Biochemist: How does the starting design sit? It is a 92-residue minibinder against a pentatricopeptide repeat-containing protein from Adineta ricciae.

Target: MAVSFVVPFRLVKSHYYTIMRTIVSSPQLNIELEMRRLNQKKQFTKTLDLFDKHQNHGTLTDRIIVQALKACTQLGSLERGQNIHKKLSSQLKNDIYVQTSLIHFYSKFALFV

Starting binder: MLVEFALALAEQGVENAKNIPNEEERAFLFYPILKDVIRLAEALEDDDDDPLRKQLRKPFEDVAEEIYEEIEDYIEDNDIDFEEFEERAEDF

The predicted pose of the binder on its target:
């Protein structure tokens, strides 16, 4: 399967329309799209560099955290992913998409450390 | 241990996913968790020298079984088979 987070057609039309309007009006969503693009090109270090710059100056959303954790998983960076997990707000810790990403992240390291 | 942490997160994720009212979204969110939990349960079976790992296999199997029951409900309600479910879930 090529890319699980590229969503050209899988969304219901009204949901897709809402997402597109949000993209135009939100700088945090623009950062998420760039992180997704970098991850799709397997430029995971650049994804985390962008994340580091954003977290100093912007709001962290579940979509941004998901992309950062994907990069940590692919890079094998246990320390970076644990640091992200530790700093999550309680709302983000209970977000199901963040939780799914965390489960996958830790499952990659669970038996090797 | 990281494996105990992974188990706790999987258990929490399953409980949180149950609160999602949309059956399809719930089933599709369960699927990646199921794959990771099965992989860990199978890997724990291969380590016969660590009694803690042997003790942890059963809880992962229990989580996998719970998740599978939720996915099976979706499959039955939609009159599909598991292969079609996997295709839909991979596209999610």
């Amino acid at each position: 399967m090529a890319v699980s987070f590229v969503v050209p057609f899988r969304l219901v039309k009204s949901h897709y329309y809402t997402i597109m309007r949000t993209i135009v009006s939100s700088p945090q969503l623009n950062i998420e799209l760039e992180m997704r693009r970098l991850n799709q090109k397997k430029q995971f270090t650049k994804t985390l560099d962008l994340f580091d710059k954003h977290q100093n100056h912007g709001t962290l959303t579940d979509r941004i955290i998901v992309q950062a954790l994907k990069a940590c998983t692919q890079l094998g960076s246990l320390e970076r992913g644990q640091n992200i997990h530790k700093k999550l707000s309680s709302q983000l810790k209970n977000d199901i998409y963040v939780q799914t990403s965390l489960i996958h992240f830790y499952s990659k390291f669970a038996l090797f450390v | 241990m990281l494996v105990e942490f992974a188990l706790a997160l999987a258990e929490q994720g399953v409980e949180n996913a149950k609160n999602i009212p949309n059956e399809e979204e719930r089933a599709f969110l369960f699927y990646p968790i199921l794959k990771d939990v099965i992989r860990l349960a199978e890997a724990l079976e291969d380590d016969d020298d660590d009694p803690l790992r042997k003790q942890l296999r059963k809880p992962f199997e229990d989580v996998a079984e719970e998740i599978y029951e939720e996915i099976e409900d979706y499959i039955e309600d939609n009159d599909i088979d598991f292969e079609e479910f996997e295709e839909r879930a991979e596209d999610f």

Structural biologist: The structures and outcomes here all come from modelling, without experimental testing. Two binder helices lie against a mostly helical site. Helix 1 sets Leu2, Phe5 and Leu9 around target Tyr106. Helix 2 runs from target Ile96 to Leu111, with binder Asp36 hydrogen-bonding to target His104 and Ser107.

Biochemist: What do the binder swaps Phe5Leu and Leu40Phe do?

Structural biologist: Phe5 touches target His85 and Tyr106, and Leu40 touches target Ser107 and Leu111. Predicted binding is essentially unchanged, so the starting design remains the baseline. Leu5 keeps both partners, while Phe40 trades target Leu111 for Ala110, suggesting some latitude in hydrophobic shape.

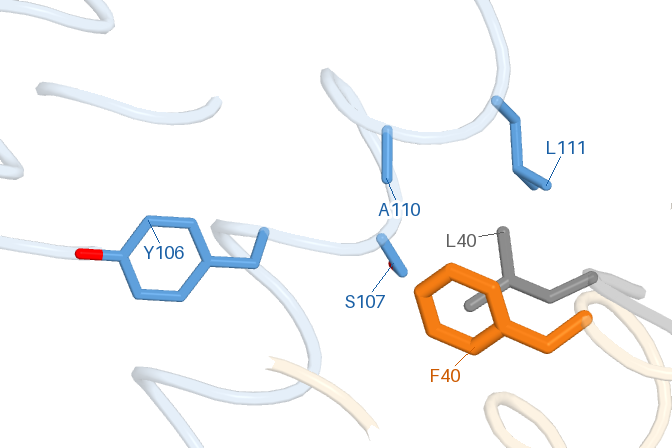
Leu40Phe beside target Ser107, Ala110 and Leu111, with the old side chain gray, the new one orange and target residues blue. The close-ups each come from a single predicted structure, whose polar contacts are dashed; the description keeps to bonds found in a majority of the models.

Biochemist: And Ala10Ile with Ile33Arg?

Structural biologist: Ala10 grazes target Ile103, and Ile33 rests against it. Computed binding goes down sharply, and no reliable pose emerges. Burying a charge against that hydrophobic residue is a plausible cause, though crowding at position 10 could contribute.

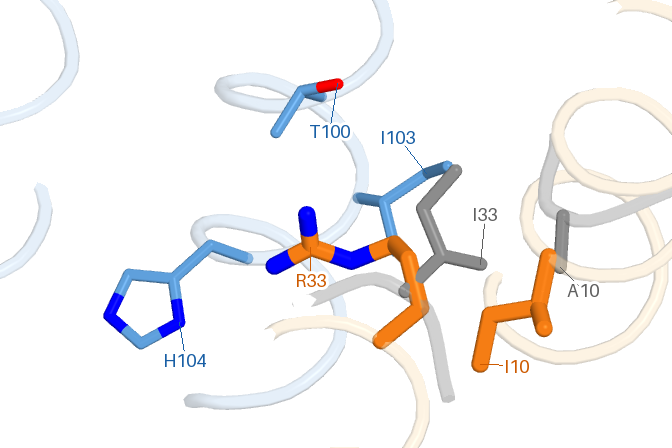
Ile33Arg and Ala10Ile near target Thr100, Ile103 and His104.

Biochemist: What about Leu29Glu and Asp91Phe?

Structural biologist: Leu29 lies on target Ile96 and Tyr97, while Asp91, in helix 4, has no lasting contact. The pair is predicted to weaken binding greatly. The binder cannot be placed with confidence, perhaps because a carboxylate suits that greasy patch poorly.

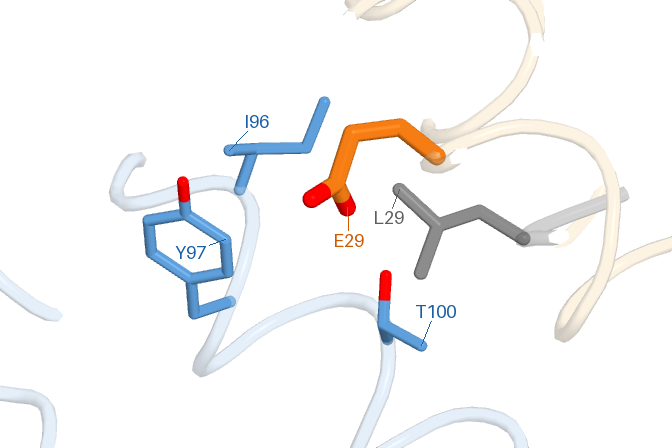
Leu29Glu with target Ile96, Tyr97 and Thr100.

Biochemist: How do Asn16Thr and Phe30Leu fare?

Structural biologist: Asn16 hydrogen-bonds to target Gln99, and Phe30 makes no steady contact. The modelled interaction gets much stronger, and this becomes the baseline. Thr16 keeps the bond and adds packing against target Ile96, although binder Glu25 loses its bond to target Tyr97. Threonine's methyl group may explain the gain, but Leu30 could help indirectly.

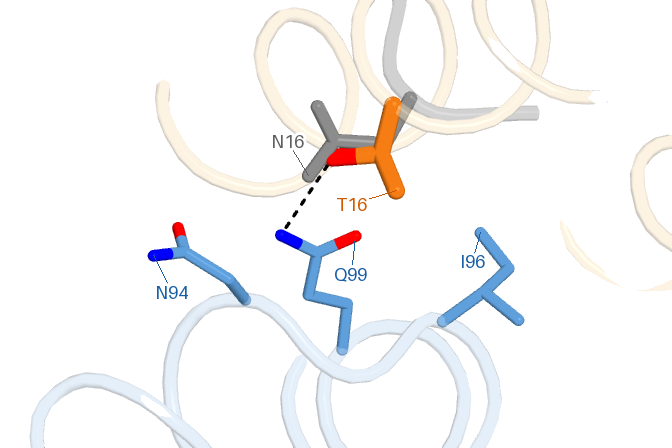
Asn16Thr among target Asn94, Ile96 and Gln99.

Biochemist: From there, Leu29Ile and Phe92Gln?

Structural biologist: Leu29 covers target Ile96 and Tyr97, and the binder's terminal Phe92 just brushes that tyrosine. Computed binding holds about level, so neither swap is kept. Ile29 reaches the same partners, and Gln92's lack of contact apparently matters little.

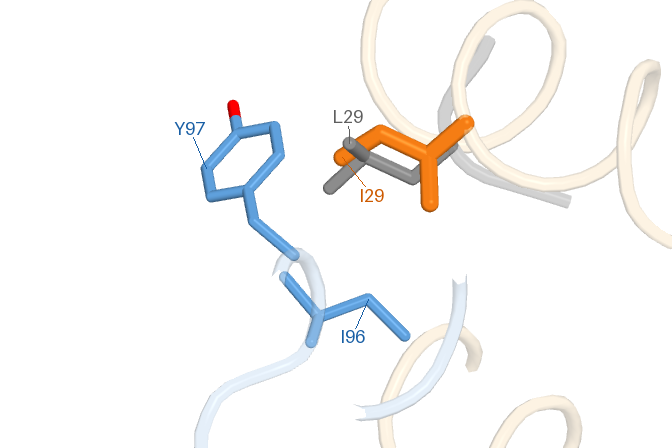
Leu29Ile against target Ile96 and Tyr97.

Biochemist: What happens in the round with Leu9Phe and Arg39Glu?

Structural biologist: In this baseline, Leu9 meets target Leu102, Ile103 and Tyr106, while Arg39 hydrogen-bonds to target Ser107 near Lys108. Predicted binding is greatly reduced. Glu39 exchanges those bonds for a salt bridge to the lysine, and Phe9 leaves target Tyr106, gaining His85 and Gln99. The ring may fit poorly, but this round alone cannot separate the swaps.

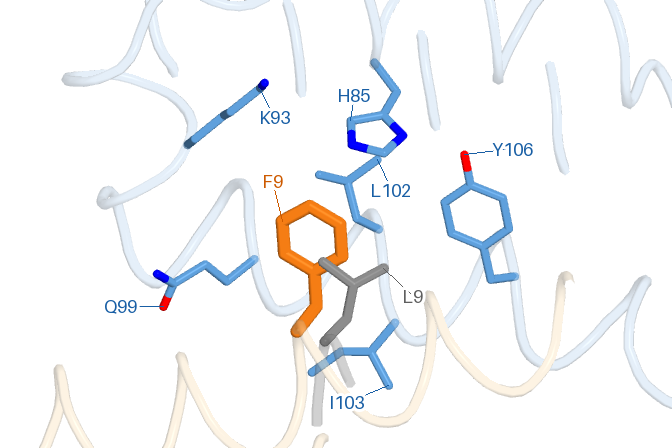
Leu9Phe amid target His85, Gln99, Leu102, Ile103 and Tyr106.

Biochemist: And Leu29Trp with Ala43Ile?

Structural biologist: Leu29 sits on target Ile96 and Tyr97, and Ala43, farther along helix 2, on target Leu111. This is expected to be a much weaker binder. There is no trustworthy pose to inspect, but added bulk at either site could keep the helix from settling.

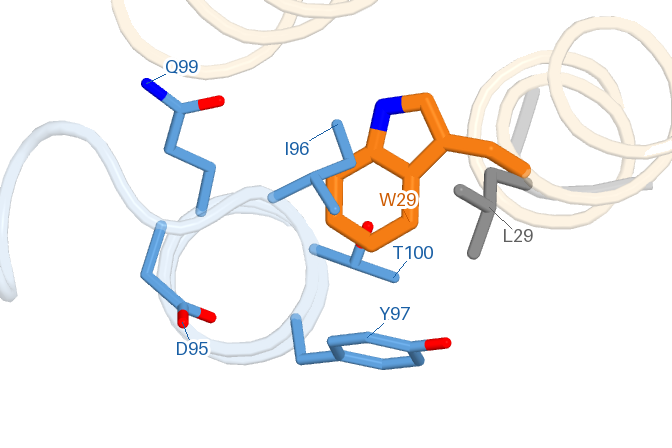
Leu29Trp laid onto the earlier design's pose, near target Ile96, Tyr97 and Thr100.

Biochemist: What of Asp36Asn and Leu44Ser?

Structural biologist: Asp36 here hydrogen-bonds to target His104 and touches Ser107, while Leu44 contacts target Leu111. Computed binding drops steeply. Asn36 bonds to both partners, but binder positions 43 and 44 both lose target Leu111. Lost hydrophobic cover or the missing charge could be responsible.

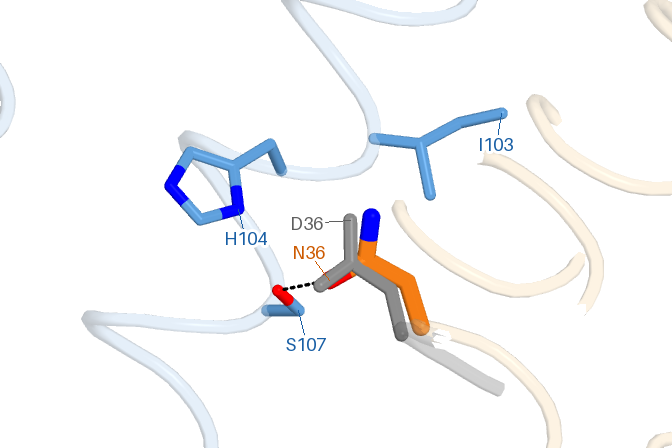
Asp36Asn beside target Ile103, His104 and Ser107.

Biochemist: Then Val3Ala and Ala43Lys?

Structural biologist: Val3 touches target Ala110, and Ala43 target Leu111. The modelled interaction gets weaker. Neither replacement holds a steady contact, probably because alanine is too short and lysine is a poor partner for leucine.

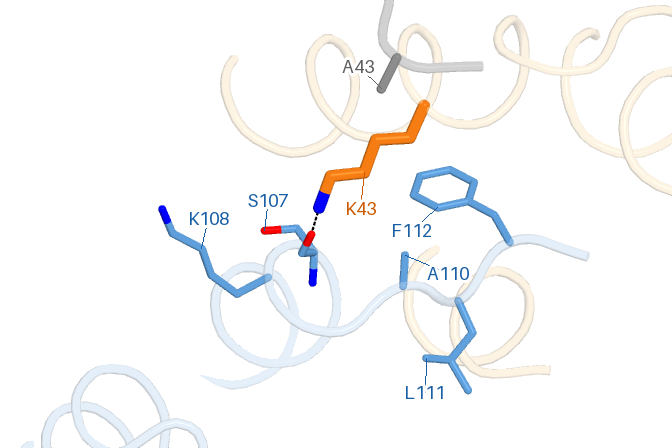
Ala43Lys near target Lys108, Ala110 and Leu111.

Biochemist: How about Val3Leu with Arg39Glu?

Structural biologist: Val3 rests on target Ala110, and Arg39 bonds to the side chain and backbone of target Ser107. Predicted binding is about the same, and the baseline stays. Leu3 keeps its contact, and Glu39 again pairs with target Lys108. The charge reversal seems tolerable, which points toward Leu9Phe as the earlier problem.

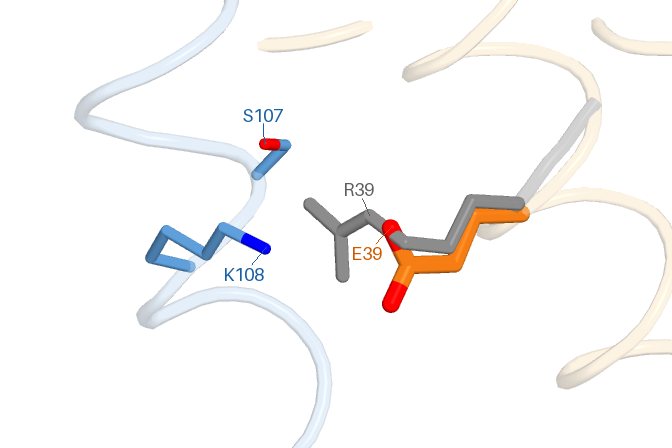
Arg39Glu with target Ser107 and Lys108.

Biochemist: What do Thr16Val and Leu29Val give?

Structural biologist: Both old residues touch target Ile96; Thr16 also bonds to target Gln99, and Leu29 meets target Tyr97. These swaps are predicted to weaken binding. The valines keep the packing partners, but Val16 has no hydroxyl for the hydrogen bond. That loss, or the shorter reach at 29, may outweigh binder Glu25 regaining its bond to target Tyr97.

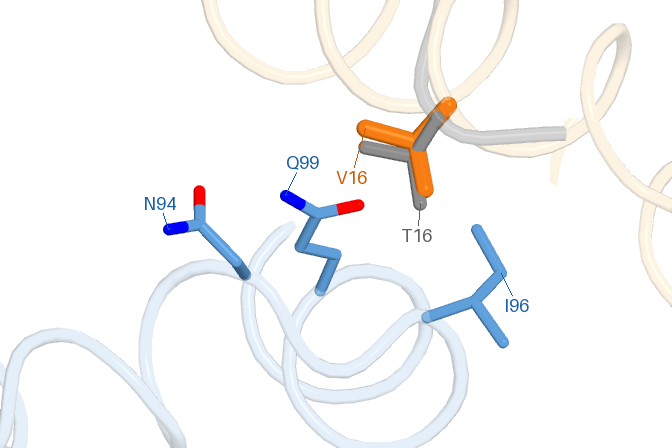
Thr16Val among target Asn94, Ile96 and Gln99.

Biochemist: And Gly13Arg with Asp36Tyr?

Structural biologist: Gly13 skims target Ile96 and Gln99, and Asp36 faces target His104 and Ser107. Computed binding falls a long way, leaving no dependable pose. Either large side chain might prop the surfaces apart.

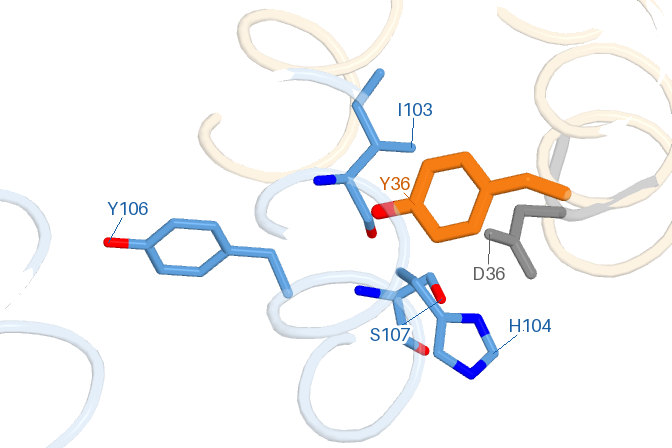
Asp36Tyr laid onto the earlier design's pose, beside target Ile103, His104 and Ser107.

Biochemist: What about the round with Leu2Ile and Asp36Glu?

Structural biologist: Leu2 nestles among target Leu78, Tyr106, Phe109 and Ala110, and Asp36 bonds to target His104. Predicted binding is reduced. Ile2 keeps those partners and Glu36 bonds to target His104 and Ser107, so the contacts do not explain the decline.

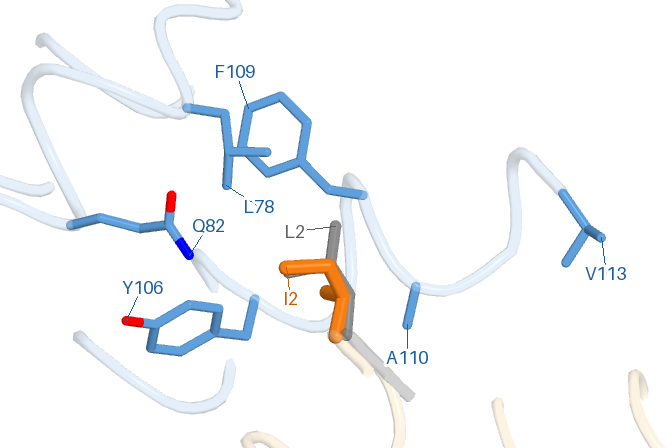
Leu2Ile amid target Leu78, Tyr106, Phe109 and Ala110.

Biochemist: How do Ala6Gly and Ala43Leu fare?

Structural biologist: Ala6 lightly contacts target Tyr106 and Ser107, and Ala43 meets target Leu111. The modelled interaction gets far weaker. Leu43 retains its partner, while Gly6 has none. Glycine may destabilize helix 1, or position 43 may have little room.

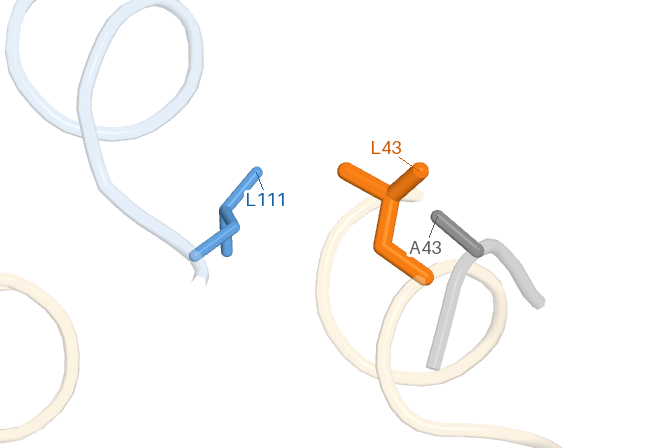
Ala43Leu next to target Leu111.

Biochemist: And Phe5Met with Leu29His?

Structural biologist: Phe5 touches only target Tyr106 in this baseline, and Leu29 lies on target Ile96 and Tyr97. Computed binding goes up, making this the new baseline. Met5 reaches target His85 as well as Tyr106, and His29 keeps leucine's partners. Flexible methionine may fit better, or histidine's compact ring may suit the neighbouring tyrosine, but neither swap is isolated.

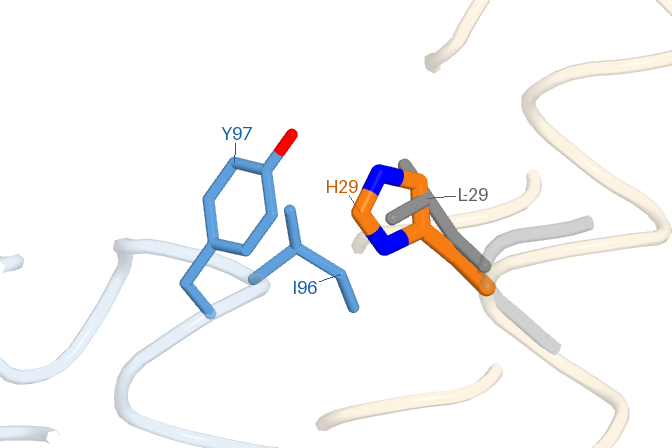
Leu29His against target Ile96 and Tyr97.

Biochemist: What do Leu2Phe and Asp36Ser do?

Structural biologist: Leu2 occupies the hydrophobic patch around target Leu78 and Phe109, and Asp36 bonds to target His104 and Ser107. The variant is expected to be a far weaker binder. Its placement is uncertain; phenylalanine may overfill the patch, and serine may fall short of its partners.

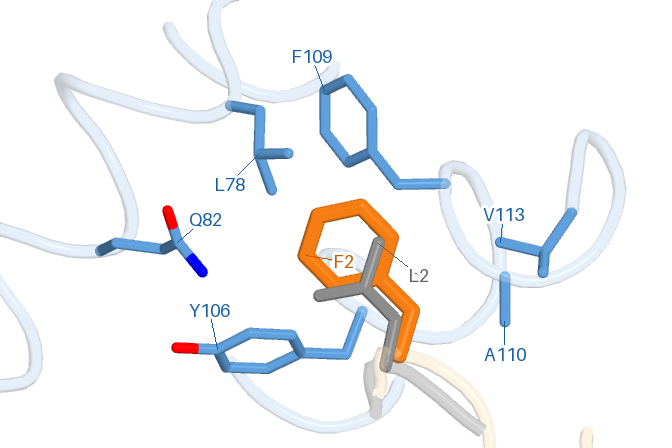
Leu2Phe laid onto the earlier design's pose, near target Leu78, Tyr106 and Phe109.

Biochemist: Which design comes out best overall?

Structural biologist: The one carrying Phe5Met, Asn16Thr, Leu29His and Phe30Leu. Its interface is confidently modelled, and predicted binding is much improved over the start.

Its sequence: MLVEMALALAEQGVETAKNIPNEEERAFHLYPILKDVIRLAEALEDDDDDPLRKQLRKPFEDVAEEIYEEIEDYIEDNDIDFEEFEERAEDF

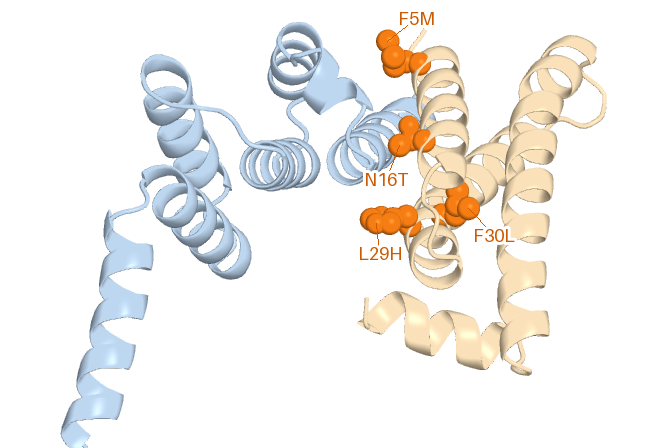
The whole final complex, with the target pale blue, the binder pale orange and side chains that differ from the start as orange spheres.

Biochemist: So what does this target want from a binder?

Structural biologist: The predictions favor moderately sized hydrophobic side chains: Leu2, Met5 and Leu9 around target Tyr106, valine or leucine at 3 against target Ala110, Ile33 on target Ile103, and Leu40 on target Leu111. Between these, they favor Thr16 bonding to target Gln99 while touching Ile96, and Asp36 bonding to target His104 and Ser107. Binder position 29 accepts histidine, leucine or isoleucine, and 39 appears to tolerate either charge.

Because the swaps come in pairs, individual blame is tentative. Still, the predictions argue against replacing Asp36, enlarging Ala43, putting aromatic rings at 2 or 9, placing tryptophan at 29, adding charge at 29 or 33, and trimming the side chains that cover target Ala110 and Leu111.